# Designing a minibinder for a bacterial response regulator

Our target was a bacterial response regulator, or possibly one domain of it.

Target sequence: MILAIVDDMIFRGKVEEAAKQMGTPLTIAADAEAALRPGQGWSRVLIDLNLSGGDVVAMIRRLREAHPDVPVVGYCSHVQQNLKTQALEAGCTTVLPRSAFVQQLPELLSVETPPNIPE

Starting binder: SKPLPDYEFDRMYDIASSTMKKAEKEGPGMKLSKEEKKAFRKAIEVLKNQGFYYFGKFYHLLN

Structure prediction before any mutation:
């Protein structure tokens, strides 16, 4: 299950459409509340670093604490280098410019199977 | 083929997003100036060419 934390109507619609076209199970949330519920198993979290209402860096820290092994991909404007740095320090696996996020969305919505074979 | 530079994407996105947020905050009586309509029309046209199609709720702002 992929979680997308996005409240912006433009990107929410894009992510929903892409997941529907690919048949990818997707949960959309406006904040990290869904990701913080016990027993949730996410394969990847996508997060808009420009979420309205709240401290997205604190949300990422809480996400990492709750899900230490789940990839977290954030996106923001390419000029927001301080926000990118803060998000990476808080536990984002990757931070992309908005345009790259859109271009990579099919790959981000594919179920990625982590390697289960060490060595 | 057809990806926008980051700054152009961000500019068009910022125009569309701020207009839509203002419309939701101010409600159905909100109107755009002539200049705002021109900017919003261009922004949604550019974003539609990039595969974003969820502007129909706001087309009345261009009337």
């Amino acid at each position: 299950m992929i979680l997308a934390i996005v409240d912006d109507m433009i990107f929410r619609g894009k992510v929903e459409e892409a997941a529907k076209q690919m048949g990818t199970p997707l949960t959309i949330a406006a904040d990290a509340e869904a990701a913080l519920r016990p027993g949730q198993g996410w394969s990847r979290v996508l997060i808009d670093l420009n979420l309205s209402g709240g401290d997205v860096v604190a949300m990422i820290r809480r996400l990492r604490e709750a899900h230490p092994d789940v990839p977290v991909v954030g996106y923001c404007s390419h000029v927001q280098q301080n926000l990118k740095t803060q998000a990476l320090e808080a536990g984002c696996t990757t931070v992309l410019p908005r345009s790259a996020f859109v271009q990579q969305l099919p790959e981000l919505l594919s179920v990625e199977t982590p390697p289960n074979i060490p060595e | 083929s057809k990806p926008l530079p980051d700054y152009e994407f961000d500019r068009m996105y910022d125009i569309a997003s701020s207009t839509m947020k203002k419309a939701e905050k101010e409600g159905p009586g909100m109107k755009l100036s002539k200049e705002e309509k021109k900017a919003f029309r261009k922004a949604i046209e550019v974003l539609k060419n990039q595969g974003f199609y969820y502007f129909g709720k706001f087309y009345h702002l261009l009337n």

All structures here were modelled, so please take every effect on binding as a prediction rather than a measurement.

## The binder's loop and first helix

Following K31E, F52E and F55Y, our binder was predicted to bind less tightly than the starting design, our reference. The binder's F52 had rested against target I10, F11, K14 and V102, and its F55 against I10, while K31 had no steady partner. The variant could not be placed reliably. A charge on that largely oily patch was a plausible cost, though the substitutions were not separated.

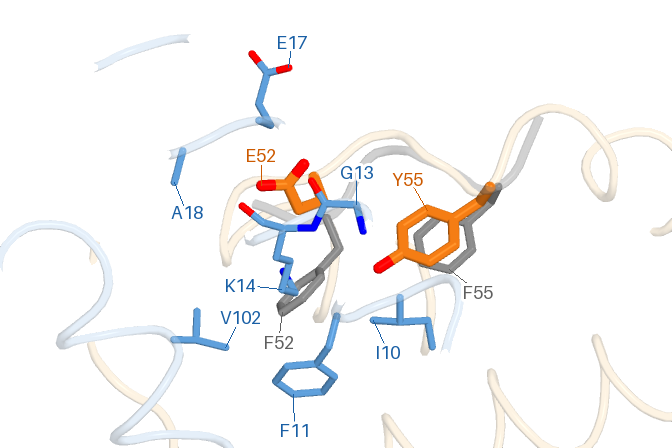
F52E and F55Y near target I10, F11, K14 and V102, with old side chains in gray, new ones in orange and target residues in blue. The close-ups each come from a single predicted structure, whose polar contacts are dashed; a bond that most other predictions lack is treated as absent in the text.

The predicted effect of D6R and F58L was a reduction in binding. Binder D6 had lain against target H78 and P97 and hydrogen-bonded to S99, and binder F58 had touched target M9. Arginine may have been too long for that niche, but with the pose uncertain, either substitution could have been responsible.

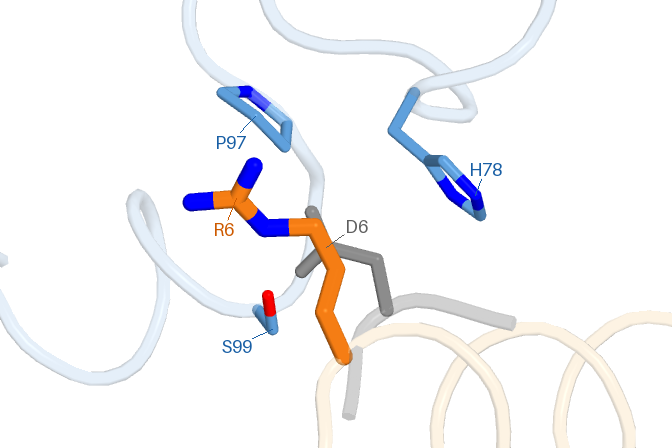
D6R beside target H78, P97 and S99.

The V46S, F52L variant was a keeper, predicted to bind far better, and it became the reference. Binder position 46 had no steady target contact before or after. L52 kept the contacts with target I10, K14 and V102 and gave up F11. Perhaps a smaller hydrophobic side chain settled more comfortably there, although S46 could also have acted through the binder's fold.

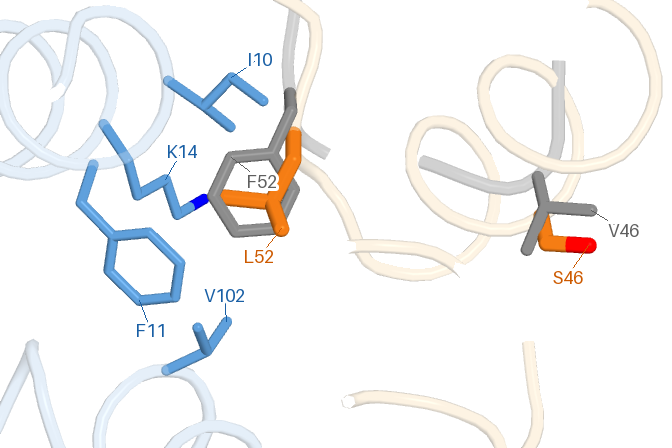
F52L and V46S, shown with target I10, F11, K14 and V102.

We then altered the binder by D10L and G56K, and its predicted grip was greatly loosened. Binder D10 had formed hydrogen bonds with target S77 and H78, including the H78 backbone, and a salt bridge with R98. Leucine can do none of this, which seemed the likelier problem, since binder G56 had only grazed target M9. No dependable pose emerged.

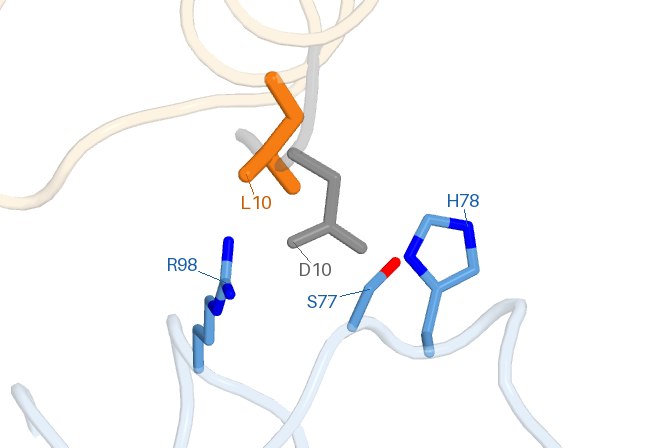
D10L beside target S77, H78 and R98.

## Around target I10 and H78

Following T19I, L52F and G56D, the binder was expected to bind far less tightly. Restoring phenylalanine at 52 restored its contact with target F11. Neither I19 nor D56 in the binder held the target steadily, and the faint touch of G56 on target M9 was gone. These contacts hardly explained so large a loss.

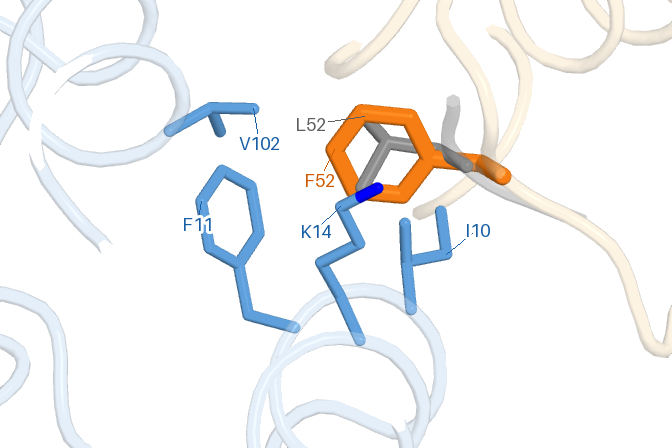
L52F among target I10, F11, K14 and V102.

The computed effect of Y7E and L52F, judged against the reference, was weaker binding. Binder E7 lay against target H78, which the tyrosine had only brushed, and F52 again reached target F11. Elsewhere, binder E24 met target M9, and binder Y54 hydrogen-bonded to the backbone of target G13. Added contacts did not mean a better design, and suspicion fell on the recurring phenylalanine.

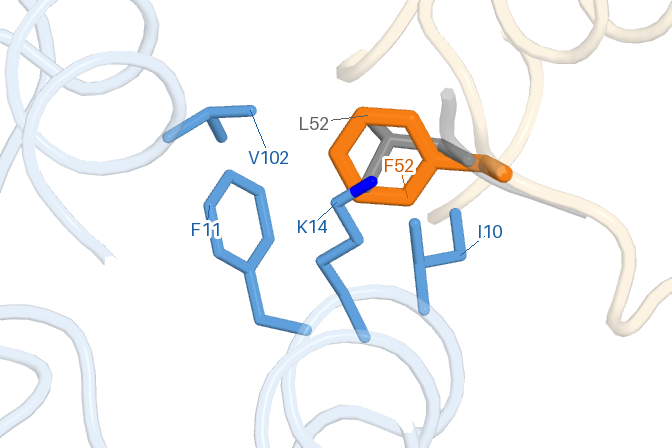
L52F with target I10, F11, K14 and V102.

The D6E, F55Y variant was one to drop, with poorer predicted binding. The longer E6 stayed against target H78 and P97 and hydrogen-bonded to the backbone of S99 and A100. Binder Y55 met target I10 just as F55 had, but neighboring Y54 stopped packing against target G13, K14 and E17. A shift in the loop may have outweighed the new bonds.

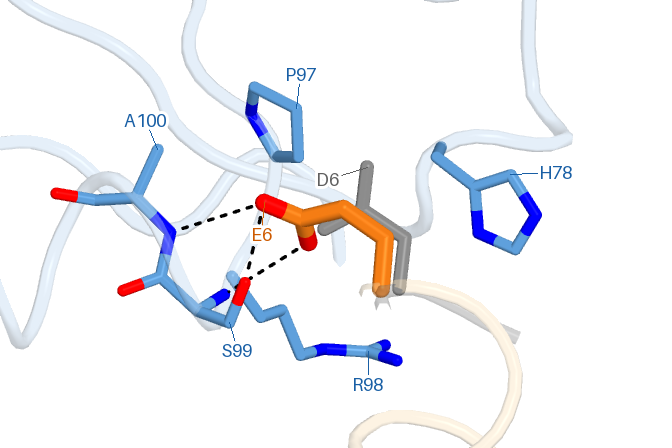
D6E near target H78, P97, S99 and A100.

Next the binder was altered by L52Q and F58Y, which loosened its modelled grip considerably. Both substitutions added polarity at hydrophobic contacts: L52 had sat on target I10, K14 and V102, and F58 on target M9. The new pose was unreliable, so a poor match to those surfaces remained an inference.

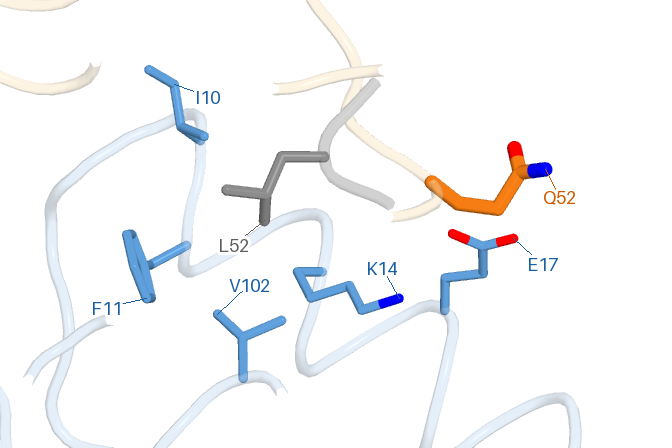
L52Q near target I10, K14 and V102, with the variant laid onto the earlier design's pose.

## Target F11 and the rim at E17

Following F9R, L52F and Y54T, the binder was predicted to hold on much less tightly. Binder F9 had nestled among target F11, R98, S99 and V102, so an arginine would replace that ring with a positive charge next to R98. Binder Y54 had lain along target G13, K14 and E17, hydrogen-bonding to E17. With phenylalanine also back at 52 and no trustworthy pose, we could not divide the blame.

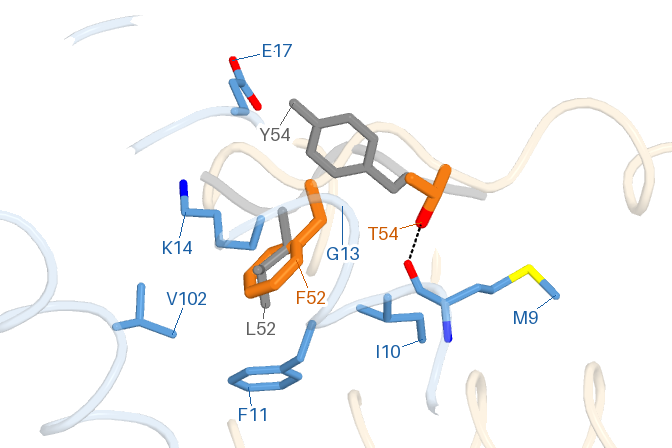
L52F and Y54T, shown with target I10, F11, G13, K14, E17 and V102.

The predicted effect of P3E, Q50D and L52K was a large reduction in binding. Binder E3 gained a hydrogen bond to target Q103, but K52 left the hydrophobic patch for target E17. Position 50 moved from skimming target V102 and Q103 to skimming E17 and Q21. The backbone hydrogen bond to target K14 passed from binder G51 to L47, binder Y54 left target E17, and binder D14 lost a salt bridge with target R98. The loop had apparently slid off its hydrophobic seat.

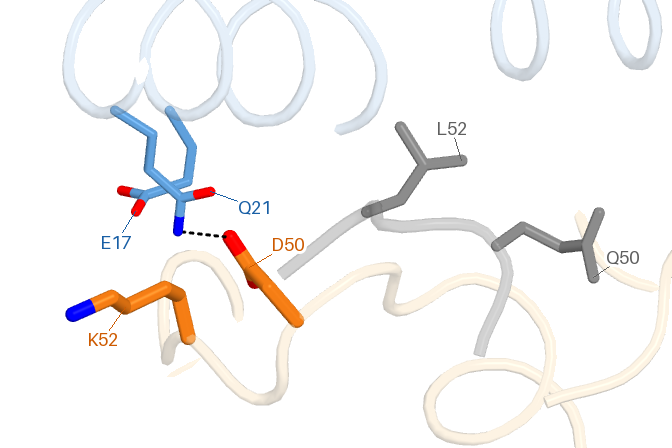
L52K and Q50D near target E17 and Q21, with the old binder laid onto the new pose.

The Q50L, Y54W variant was also dropped, as it was expected to bind worse. Binder L50 only grazed target K14. W54 spread onto target M9 and I10 while keeping G13, K14 and E17, and binder Y53 took over the hydrogen bond to E17. However, binder M20 lost target M9, and binder G51 lost its backbone bond to target K14. The bulky ring may have won its contacts at the expense of existing ones.

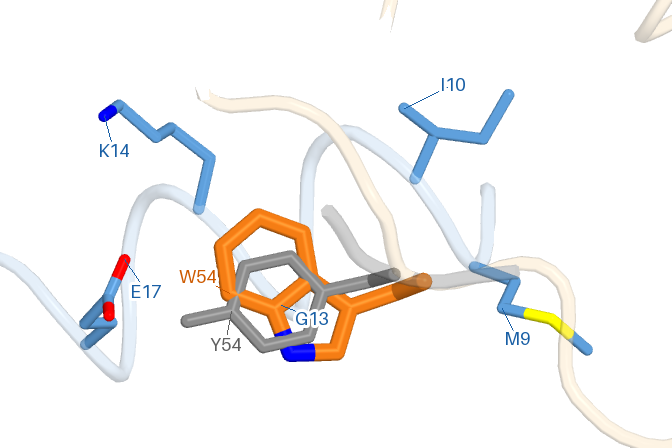
Y54W beside target M9, I10, G13, K14 and E17.

## The contacts with target H78 and M9

We altered the binder by D6N and Y7E. Its predicted grip tightened, and this became the reference. N6 stayed against target H78 and P97 without the hydrogen bond to S99, while E7 made fuller contact with H78 than tyrosine had. The pair moved a negative charge one position along the helix, which may have suited the histidine, though neither substitution was tested alone.

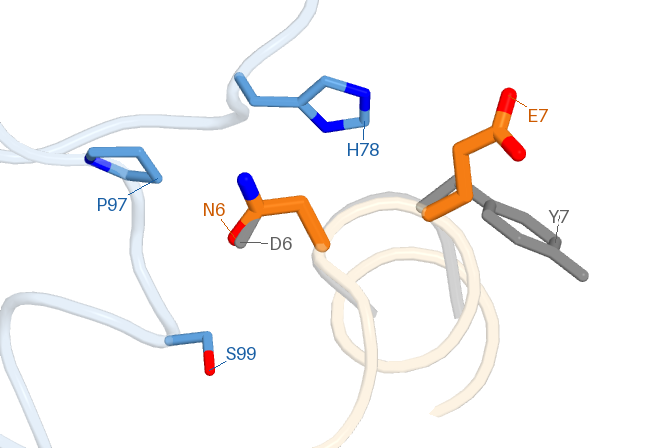
D6N and Y7E near target H78, P97 and S99.

Following Y54S, K57P and F58A, the binder was predicted to bind more tightly again, and we carried all three forward. S54 gave up target G13, K14 and E17 and touched M9, which A58 no longer held. Position 57 had no steady target contact as either residue. The contacts alone did not explain the gain. Smaller side chains and a proline near the start of the third helix may have helped the loop settle.

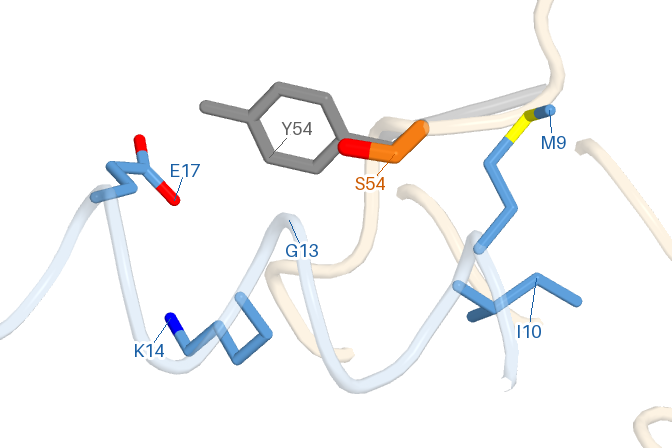
Y54S with target M9, I10, G13, K14 and E17.

The modelled effect of E7Y and P28G was a reduction in binding. Back as tyrosine, binder position 7 again only brushed target H78, and position 28 had no steady contact either way. That fitted a preference for glutamate at 7, although glycine could also have made its loop floppier.

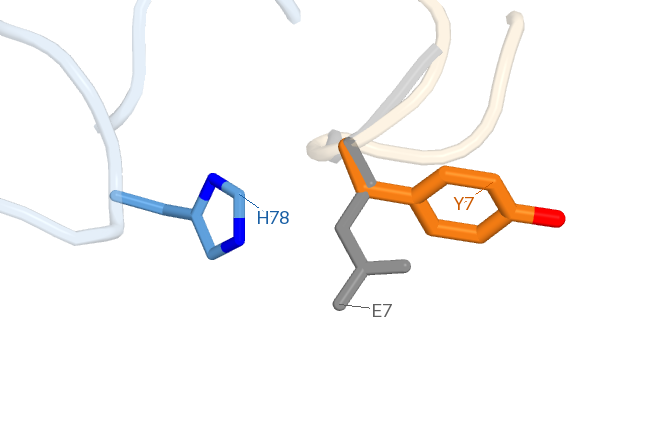
E7Y beside target H78.

## The first helix against target R98

The F9I, Q50E variant was one to discard, predicted to bind far worse. Binder Q50 had scarcely reached target V102, whereas F9 had been seated among target F11, R98, S99 and V102. Isoleucine is hydrophobic too, but its branched shape may not have replaced a flat ring. The pose was too uncertain to check this.

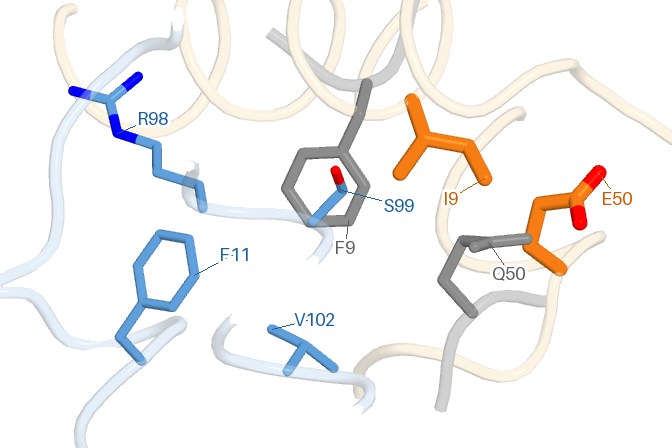
F9I and Q50E, shown with target F11, R98, S99 and V102.

The binder was altered by L4F, D10S and L47Y, and its expected grip was sharply loosened, with no reliable pose. Binder L4 had bonded to target S99 through its backbone, and L47 had only grazed target I10. Serine at 10 could still hydrogen-bond, but could not form the salt bridge with target R98. As with D10L, losing the aspartate was the likeliest cause, though it was not isolated.

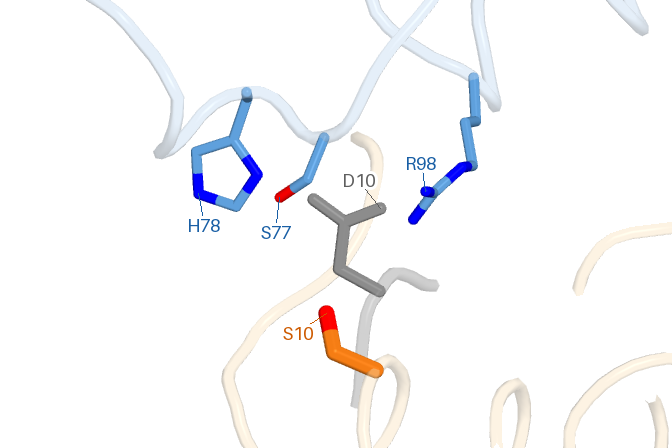
D10S beside target S77, H78 and R98.

## What this target wants

The best design carried D6N, Y7E, V46S, F52L, Y54S, K57P and F58A. It was predicted to bind far better than the start, with a confidently modelled interface.

Final binder: SKPLPNEEFDRMYDIASSTMKKAEKEGPGMKLSKEEKKAFRKAIESLKNQGLYSFGPAYHLLN

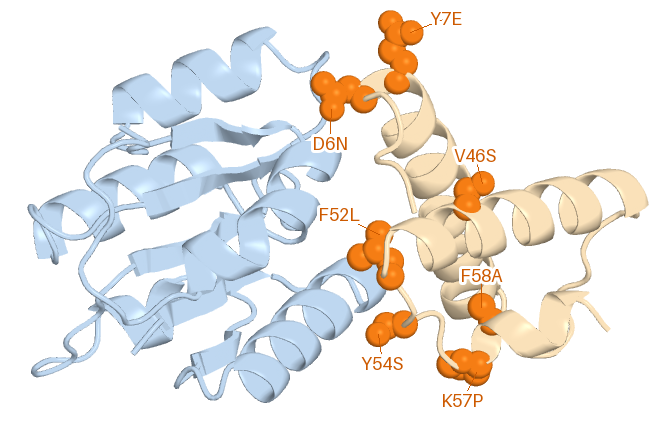
The final complex, with the target in pale blue, the binder in pale orange and side chains that differ from the start as orange spheres.

Because substitutions always came in groups, these preferences are inferences. On the binder's first helix, the predictions favored aspartate at 10 for target S77, H78 and R98, phenylalanine at 9 against target F11 and V102, and asparagine at 6 with glutamate at 7 beside target H78. Binder Y13, bonded to target D8, and binder M20, on target M9 and I10, also carried the interface but were never varied.

In the binder's loop, the predictions favored leucine at 52 on target I10, K14 and V102, phenylalanine at 55 on I10, and an intact backbone bond from G51 to target K14. Small side chains at 54 and 58 did well together with proline at 57. They argued against replacing binder F9 or D10, long charged residues at 6, charged, polar or aromatic residues at 52, and adding bulk merely to collect contacts.